Swapping residues on a nanobody against a CGGC domain-containing protein

An arginine stood out on this target, a CGGC domain-containing protein: it projected from a strand and paired with aspartates in the starting nanobody's CDR3 loop. That loop ran along the strand, while CDR2 and the framework met a neighbouring helix. All structures and binding effects here were computed, not measured.

Target: MDAVAILSCRKAAETCGGVDCLGFFHRRERSFSGRGDREMRLAAFATCNGCECDPASDEAFQKKLDKLSGAGVEEVHVAACVTGEKRACPRKEAILTALSARGLRVCLLEERA

Starting nanobody: EVQLLESGGGEVQPGGSLRLSCAASGFTLSDYSMSWYRQAPGKQREWVSTILGDGSTLYAESVKGRFTISRDNAKNTLYLQMSSLRAEDTAVYYCAKSQDDYVVFFTPNDKDAYWGQGTLVTVKP

Co-folded model of the target and the binder:
């Protein structure tokens, strides 16, 4: 069973509650689709640490990534509020880079065009 | 069928330049995030650079300012322009594509990625 996490934008999470992202997971939609018979468990729903935070150097964010690793997470699905075309998060590229530096499989949870 | 064919590797002196190419077939390269990874002897494959579907570019800190990722959509080809090369850049360089367009980064030995055969870059000590 594969452990996956969702990473959302902190500001967007103040209002959305994670409903759409959790729904996509439960229905195996978007980046959760195409897995055949591989089972997944959602080990974490996490947020970034805000627009003033540099994900590469922020100790709290790096500890958050350590906790994902400790839970066996090797795959992170980044929500559209972080990476979406409307630029919900100014830290999009820094967040993606910080995840890649950890050797994680990173998927975008946005709708395909 | 998806095919990725790297070329442009070779031997170069420190401070030199090389341009790597990855000719893609079986898919439209601009519909996917495309990446370069490298593997030094005895080490795991490590991320170098990615160009996202929207054209945004991302770089590992160790290569930022020295390497430039680009693509030519008419030729369906991904490029990595490398300059100011150093001994630690010696590695086999791979281009990578996911099975779908949701995946932007891979684990070092990701079985769900398409990897090219690789092209060797050797920077003389």

Numbering is sequential along each chain, not an antibody scheme. Each design altered the current lead, initially the starting nanobody, and its swaps were kept only if it took over.

The first design put tryptophan in place of Val103 and valine in place of Phe105, both in CDR3. Val103 had touched target Cys107, and Phe105 target Leu96, Ser100 and Val106. The pair seemed unfavorable to predicted binding. Trp103 reached target Ser31, Leu108, Glu110 and Arg112, but the nanobody shifted, and its Tyr102 and Val104 lost their backbone hydrogen bonds to the strand. Disturbed pairing probably outweighed the new contacts.

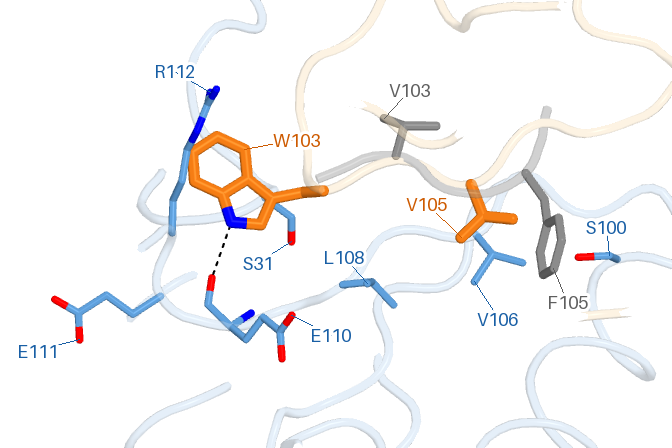
Tryptophan at 103 and valine at 105 near target Val106, Leu108 and Arg112, with old side chains gray, new ones orange and target residues blue. The close-ups each come from a single predicted structure, whose polar contacts are dashed; the text goes by what most predictions agree on, which may be fewer bonds.

Next came phenylalanine in place of Leu29, a CDR1 residue without steady target contact, and proline in place of Phe105, whose backbone bonded to target Val106. Versus the current lead, predicted binding was far worse. No reliable arrangement emerged. Proline lacks an amide hydrogen and may have broken the strand pairing, though neither swap was tested alone.

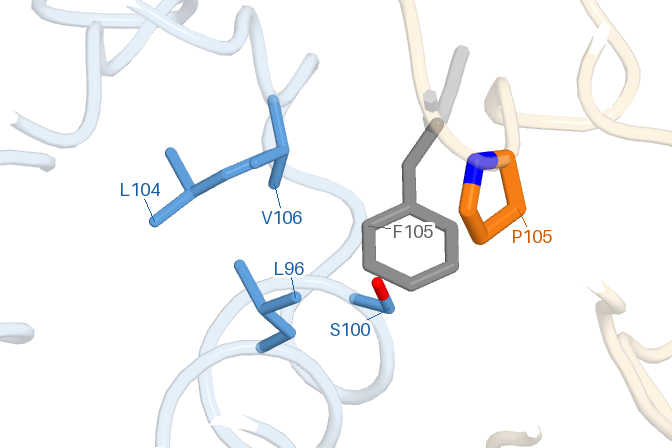
Proline in place of Phe105, near target Leu96, Ser100 and Val106.

The third design had glutamine in place of Phe105, which lay between the target's helix and strand, and methionine in place of CDR3's Asp110, a salt-bridge partner of target Arg105. My guess from the modelling was that binding stayed about the same. Met110 made no lasting contact, while Gln105 kept the backbone bond and hydrogen-bonded to target Ser100, perhaps offsetting the loss.

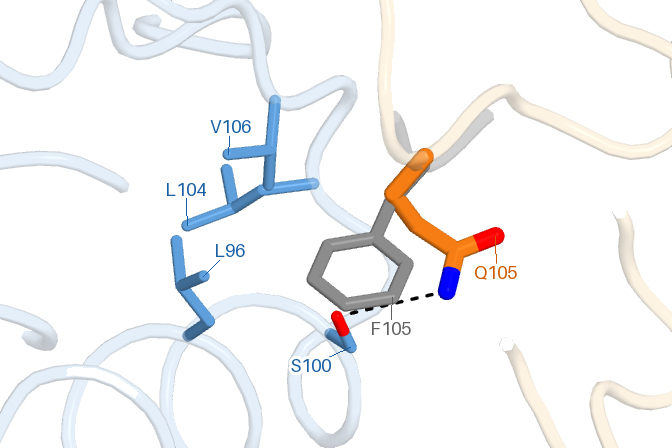
Glutamine in place of Phe105, near target Ser100 and Val106.

Also in CDR3, serine went in place of Tyr102, which had rested against target Arg30, Ser31 and Arg112, and phenylalanine in place of Val104, which had touched target Val106 and Leu108. Following these swaps, the modelled complex was less stable. Ser102 missed both arginines, and Phe104 reached target Leu96 as binder Phe105 lost it, so the added bulk may merely have displaced a neighbour.

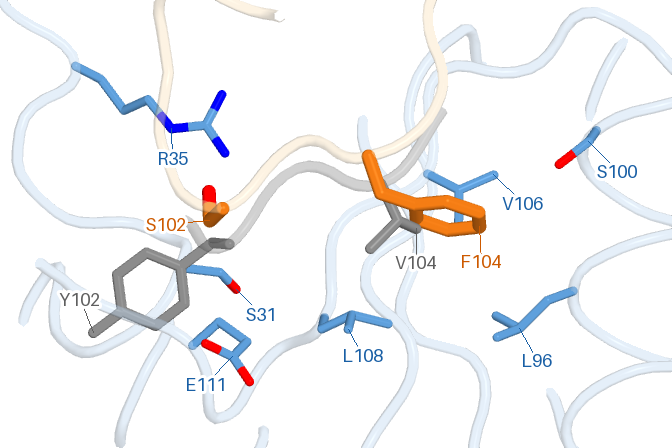
Serine at 102 and phenylalanine at 104, near target Ser31, Leu96 and Leu108.

The fifth design used isoleucine in place of CDR2's Leu52, which had grazed target Lys92 and Leu96, and leucine in place of CDR3's Phe106, which had brushed target Gly103, Leu104 and Arg105. In the current lead, these appeared unfavorable to computed binding. Ile52 met target Leu108 as the nanobody shifted and traded contacts along the helix, none of which clearly explained the result.

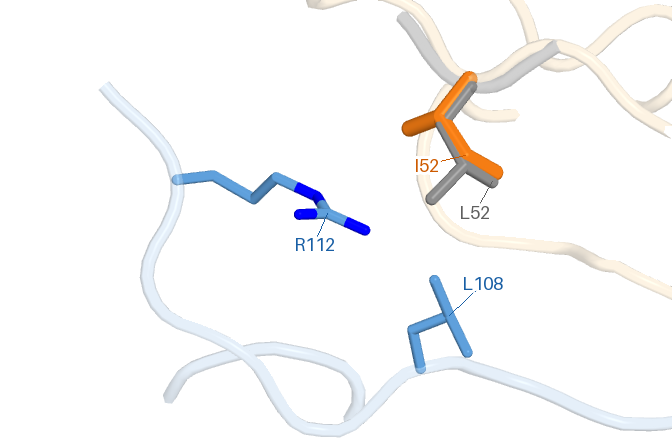
Isoleucine in place of Leu52 near target Leu108 and Arg112, with the old binder overlaid on the new pose.

Then came aspartate in place of Tyr102, which had touched target Arg30, Ser31 and Arg112, and tyrosine in place of CDR3's Thr107, which had leaned on target Arg105. Against the current lead, this was predicted to bind far worse. The nanobody could not be placed with confidence, leaving the cause unresolved.

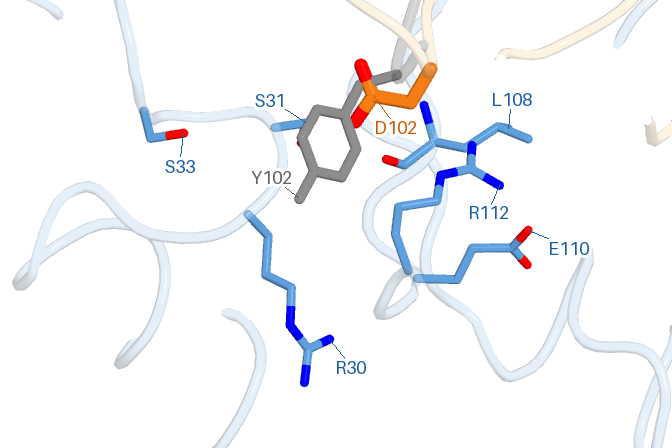
Aspartate in place of Tyr102, near target Arg30, Ser31 and Arg112.

The seventh design put arginine in place of CDR2's Ser56, which had skimmed target Glu93, and aspartate in place of CDR3's Lys111, which had no steady partner. My reading of the prediction was that binding strengthened, and this became the current lead. In a shifted pose, Arg56 lay against target Glu85 and formed a salt bridge with target Glu110. Asp111 stayed unengaged, so charge pairing by the arginine was the likelier, though unproven, cause.

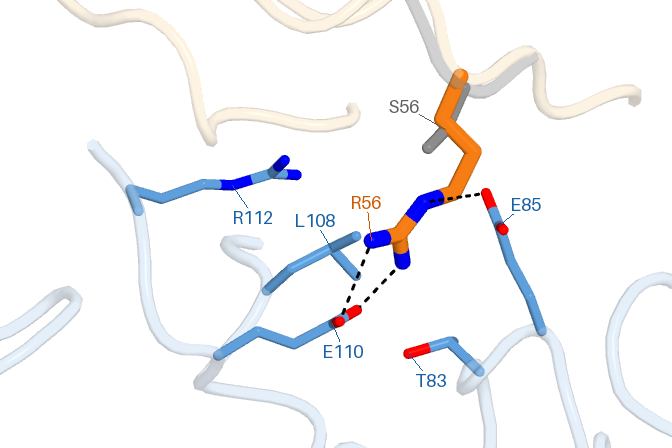
Arginine in place of Ser56 near target Glu85 and Glu110, with the old binder overlaid on the new pose.

The next had serine in place of Arg56, the partner of those glutamates, and asparagine in place of CDR3's Asp101, then only grazing target Arg112. After these swaps, the computed complex was less stable. Asn101 hydrogen-bonded to target Glu111, but Ser56 held nothing and binder Asp54 sat near the like-charged target Glu85. This suggested that the acidic patch preferred a positive partner.

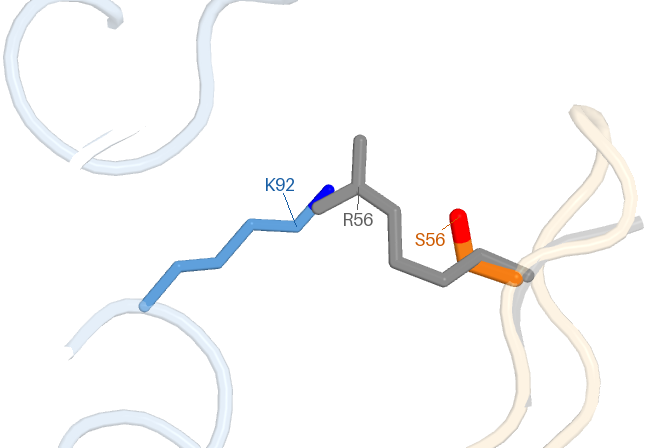
Serine in place of Arg56 near target Lys92, with the old binder overlaid on the new pose.

The ninth design carried glycine in place of Leu52, now against target Leu108, and methionine in place of Phe105, now among target Leu96, Leu99, Ser100, Leu104 and Val106. Together they seemed highly unfavorable to predicted binding. Gly52 lost contact, and Met105 kept some packing but lacked the backbone bond to target Val106. Either loss could have mattered.

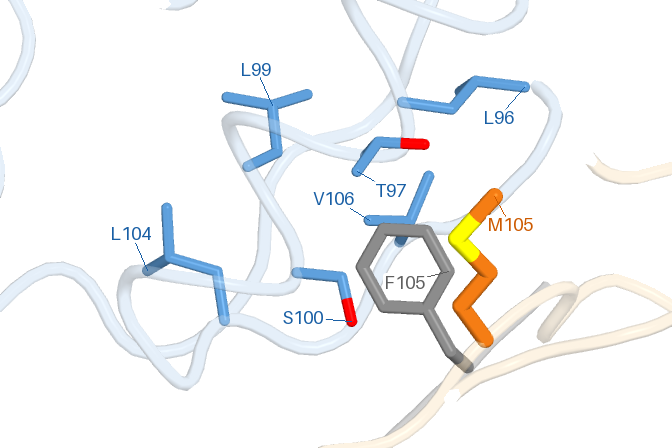
Methionine in place of Phe105, near target Leu96, Ser100 and Val106.

Serine then went in place of both CDR2's Asp54, by now without a steady partner, and Phe105, still nestled between helix and strand. Versus the current lead, this was expected to bind better, and it took over. Ser105 kept the backbone bond and hydrogen-bonded to target Ser100. Ser54 stayed free, while binder Arg56 gained a bond to the backbone of target Thr83. Either the polar fit at 105 or less negative charge near the acidic patch may have helped.

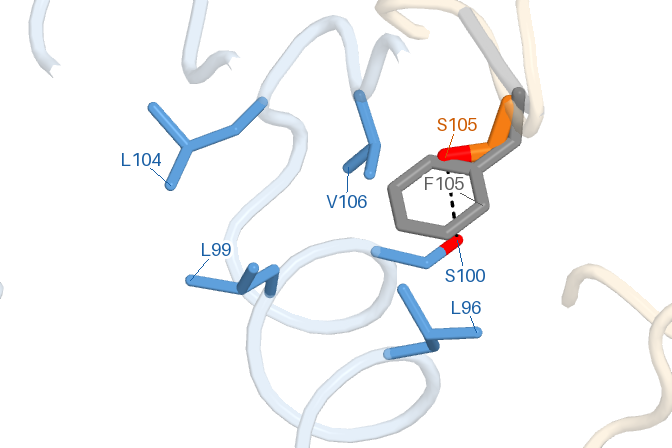
Serine in place of Phe105, near target Leu96, Ser100 and Val106.

The eleventh design tried isoleucine in place of CDR2's Leu58, which had covered target Leu96 and Leu108, and glutamate in place of Val104, which had sat on target Val106 and Leu108. My guess from the computation was that binding weakened greatly. No trustworthy pose resulted. Forcing a charge against those hydrophobic residues was a plausible cause, although the isoleucine could have contributed.

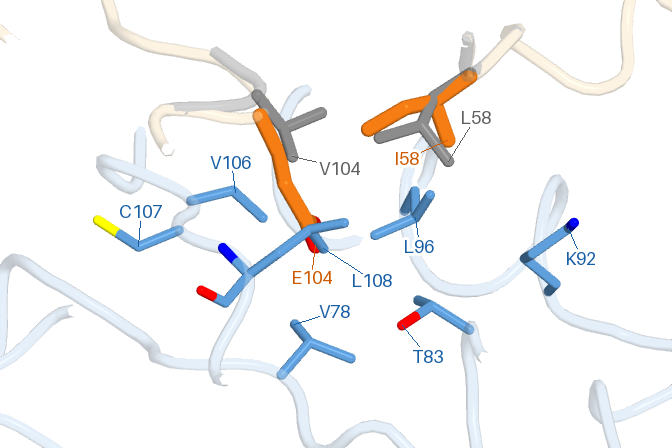
Glutamate at 104 and isoleucine at 58, overlaid on the earlier pose near target Leu96, Val106 and Leu108.

Next, lysine went in place of both CDR2's Thr57, which had no lasting contact, and Thr107, which had touched target Arg105. Following these swaps, the modelled complex was more stable, making this the current lead. Lys107 kept that contact and added a salt bridge to target Glu74. That probably explained the gain, since Lys57 found no partner.

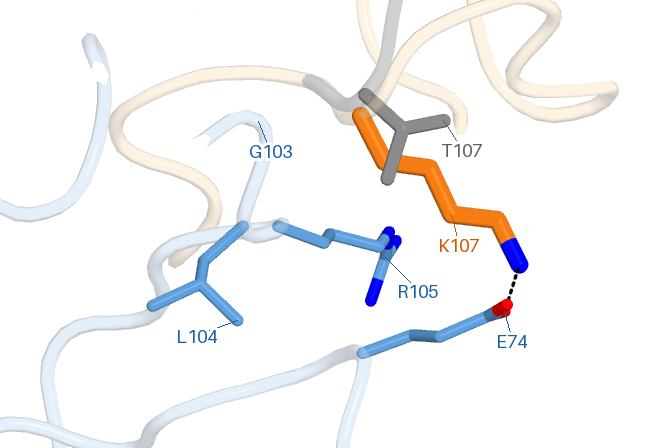
Lysine in place of Thr107, near target Glu74 and Arg105.

The thirteenth design had lysine in place of Arg56, which had bridged to target Glu85 and Glu110, and proline in place of Asp101, now paired with target Arg112. These seemed inconsequential for predicted binding and were not kept. Lys56 still bonded to target Thr83 and Glu110, and Pro101 rested on target Arg112. Apparently either long, positive side chain could serve at 56.

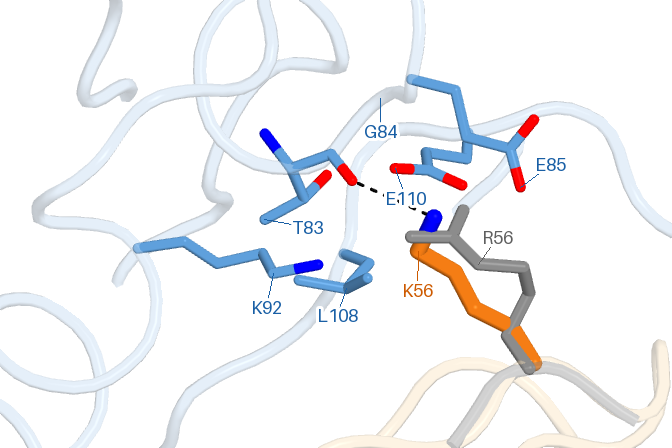
Lysine in place of Arg56, near target Thr83, Glu85 and Glu110.

Another put asparagine in place of Asp101, the partner of target Arg112, and alanine in place of Ser105, the partner of target Ser100. Compared with the current lead, it was predicted to bind about equally well. Asn101 bonded to the backbone of target Arg112, and Ala105 packed against target Val106 with its backbone bond intact. The serine hydroxyl therefore looked dispensable.

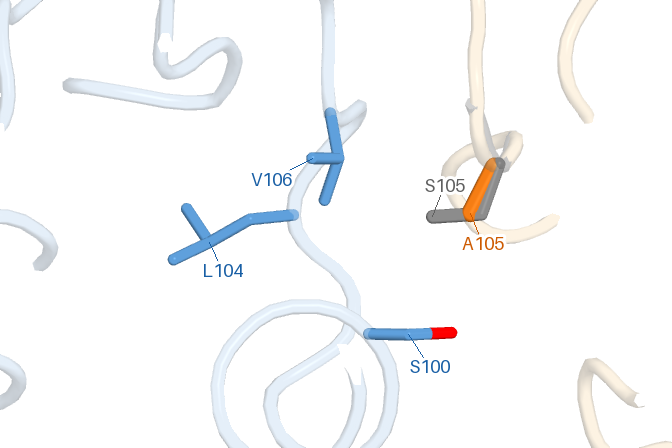
Alanine in place of Ser105, near target Ser100, Leu104 and Val106.

The fifteenth design used arginine in place of Leu52, which had touched target Leu108, and asparagine in place of Tyr102, which had engaged target Ser31, Arg35, Cys107, Leu108 and Arg112. I read the prediction as leaving binding about unchanged. Arg52 kept its packing and bridged to target Glu110, while Asn102 retained the strand pairing and hydrogen-bonded to target Glu110 and Arg112. New polar bonds may have compensated for the lost ring.

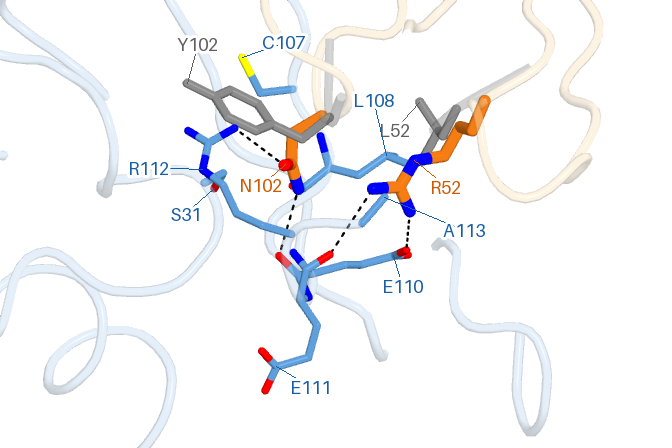
Asparagine at 102 and arginine at 52, near target Leu108, Glu110 and Arg112.

Then came phenylalanine in place of Ser105, bonded to target Ser100 and Val106, and aspartate in place of Phe106, lightly touching target Leu104 and Arg105. Following these swaps, the predicted complex was far less stable. It had no dependable pose. Earlier leads had accommodated Phe105, so I suspected the aspartate, perhaps because Phe106 had supported the loop's shape.

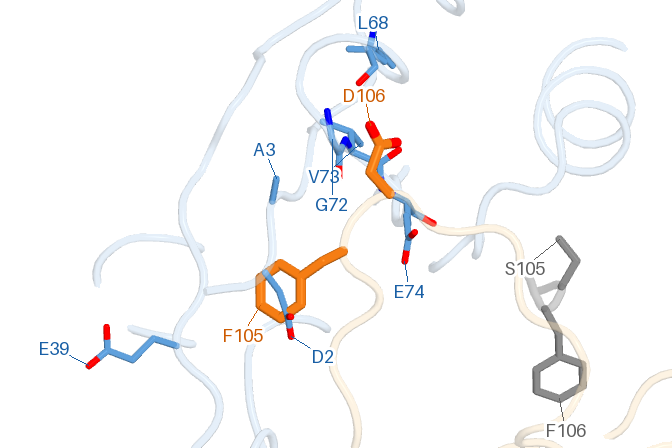
Phenylalanine at 105 and aspartate at 106, overlaid on the earlier pose, with target Asp2, Glu39 and Glu74 drawn.

The best design overall was the twelfth, with a confidently modelled interface and far better predicted binding than the start. It carried Ser54, Arg56, Lys57, Ser105, Lys107 and Asp111.

Final nanobody: EVQLLESGGGEVQPGGSLRLSCAASGFTLSDYSMSWYRQAPGKQREWVSTILGSGRKLYAESVKGRFTISRDNAKNTLYLQMSSLRAEDTAVYYCAKSQDDYVVSFKPNDDDAYWGQGTLVTVKP

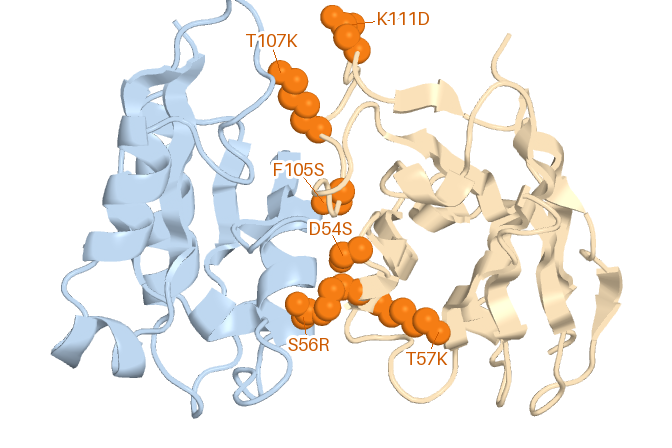
The whole final complex, with the target pale blue, the binder pale orange and side chains that differ from the start as orange spheres.

The predictions favored a CDR3 whose backbone at 102, 104 and 105 paired with target Val106 and Leu108, with hydrophobic binder residues (framework Trp47, Leu58 and Val104) covering the strand and helix. Position 102 suited tyrosine, or asparagine alongside Arg52, and a small serine or alanine sufficed at 105. Around that core they favored complementary charges: arginine or lysine at 56 for target Glu110, lysine at 107 for target Glu74, and aspartates at 100, 110 and 112 around target Arg105. The swaps to avoid, each seen only together with another, were chiefly acidic residues at 102, 104 or 106, proline at 105, glycine at 52, and any that loosened the backbone pairing.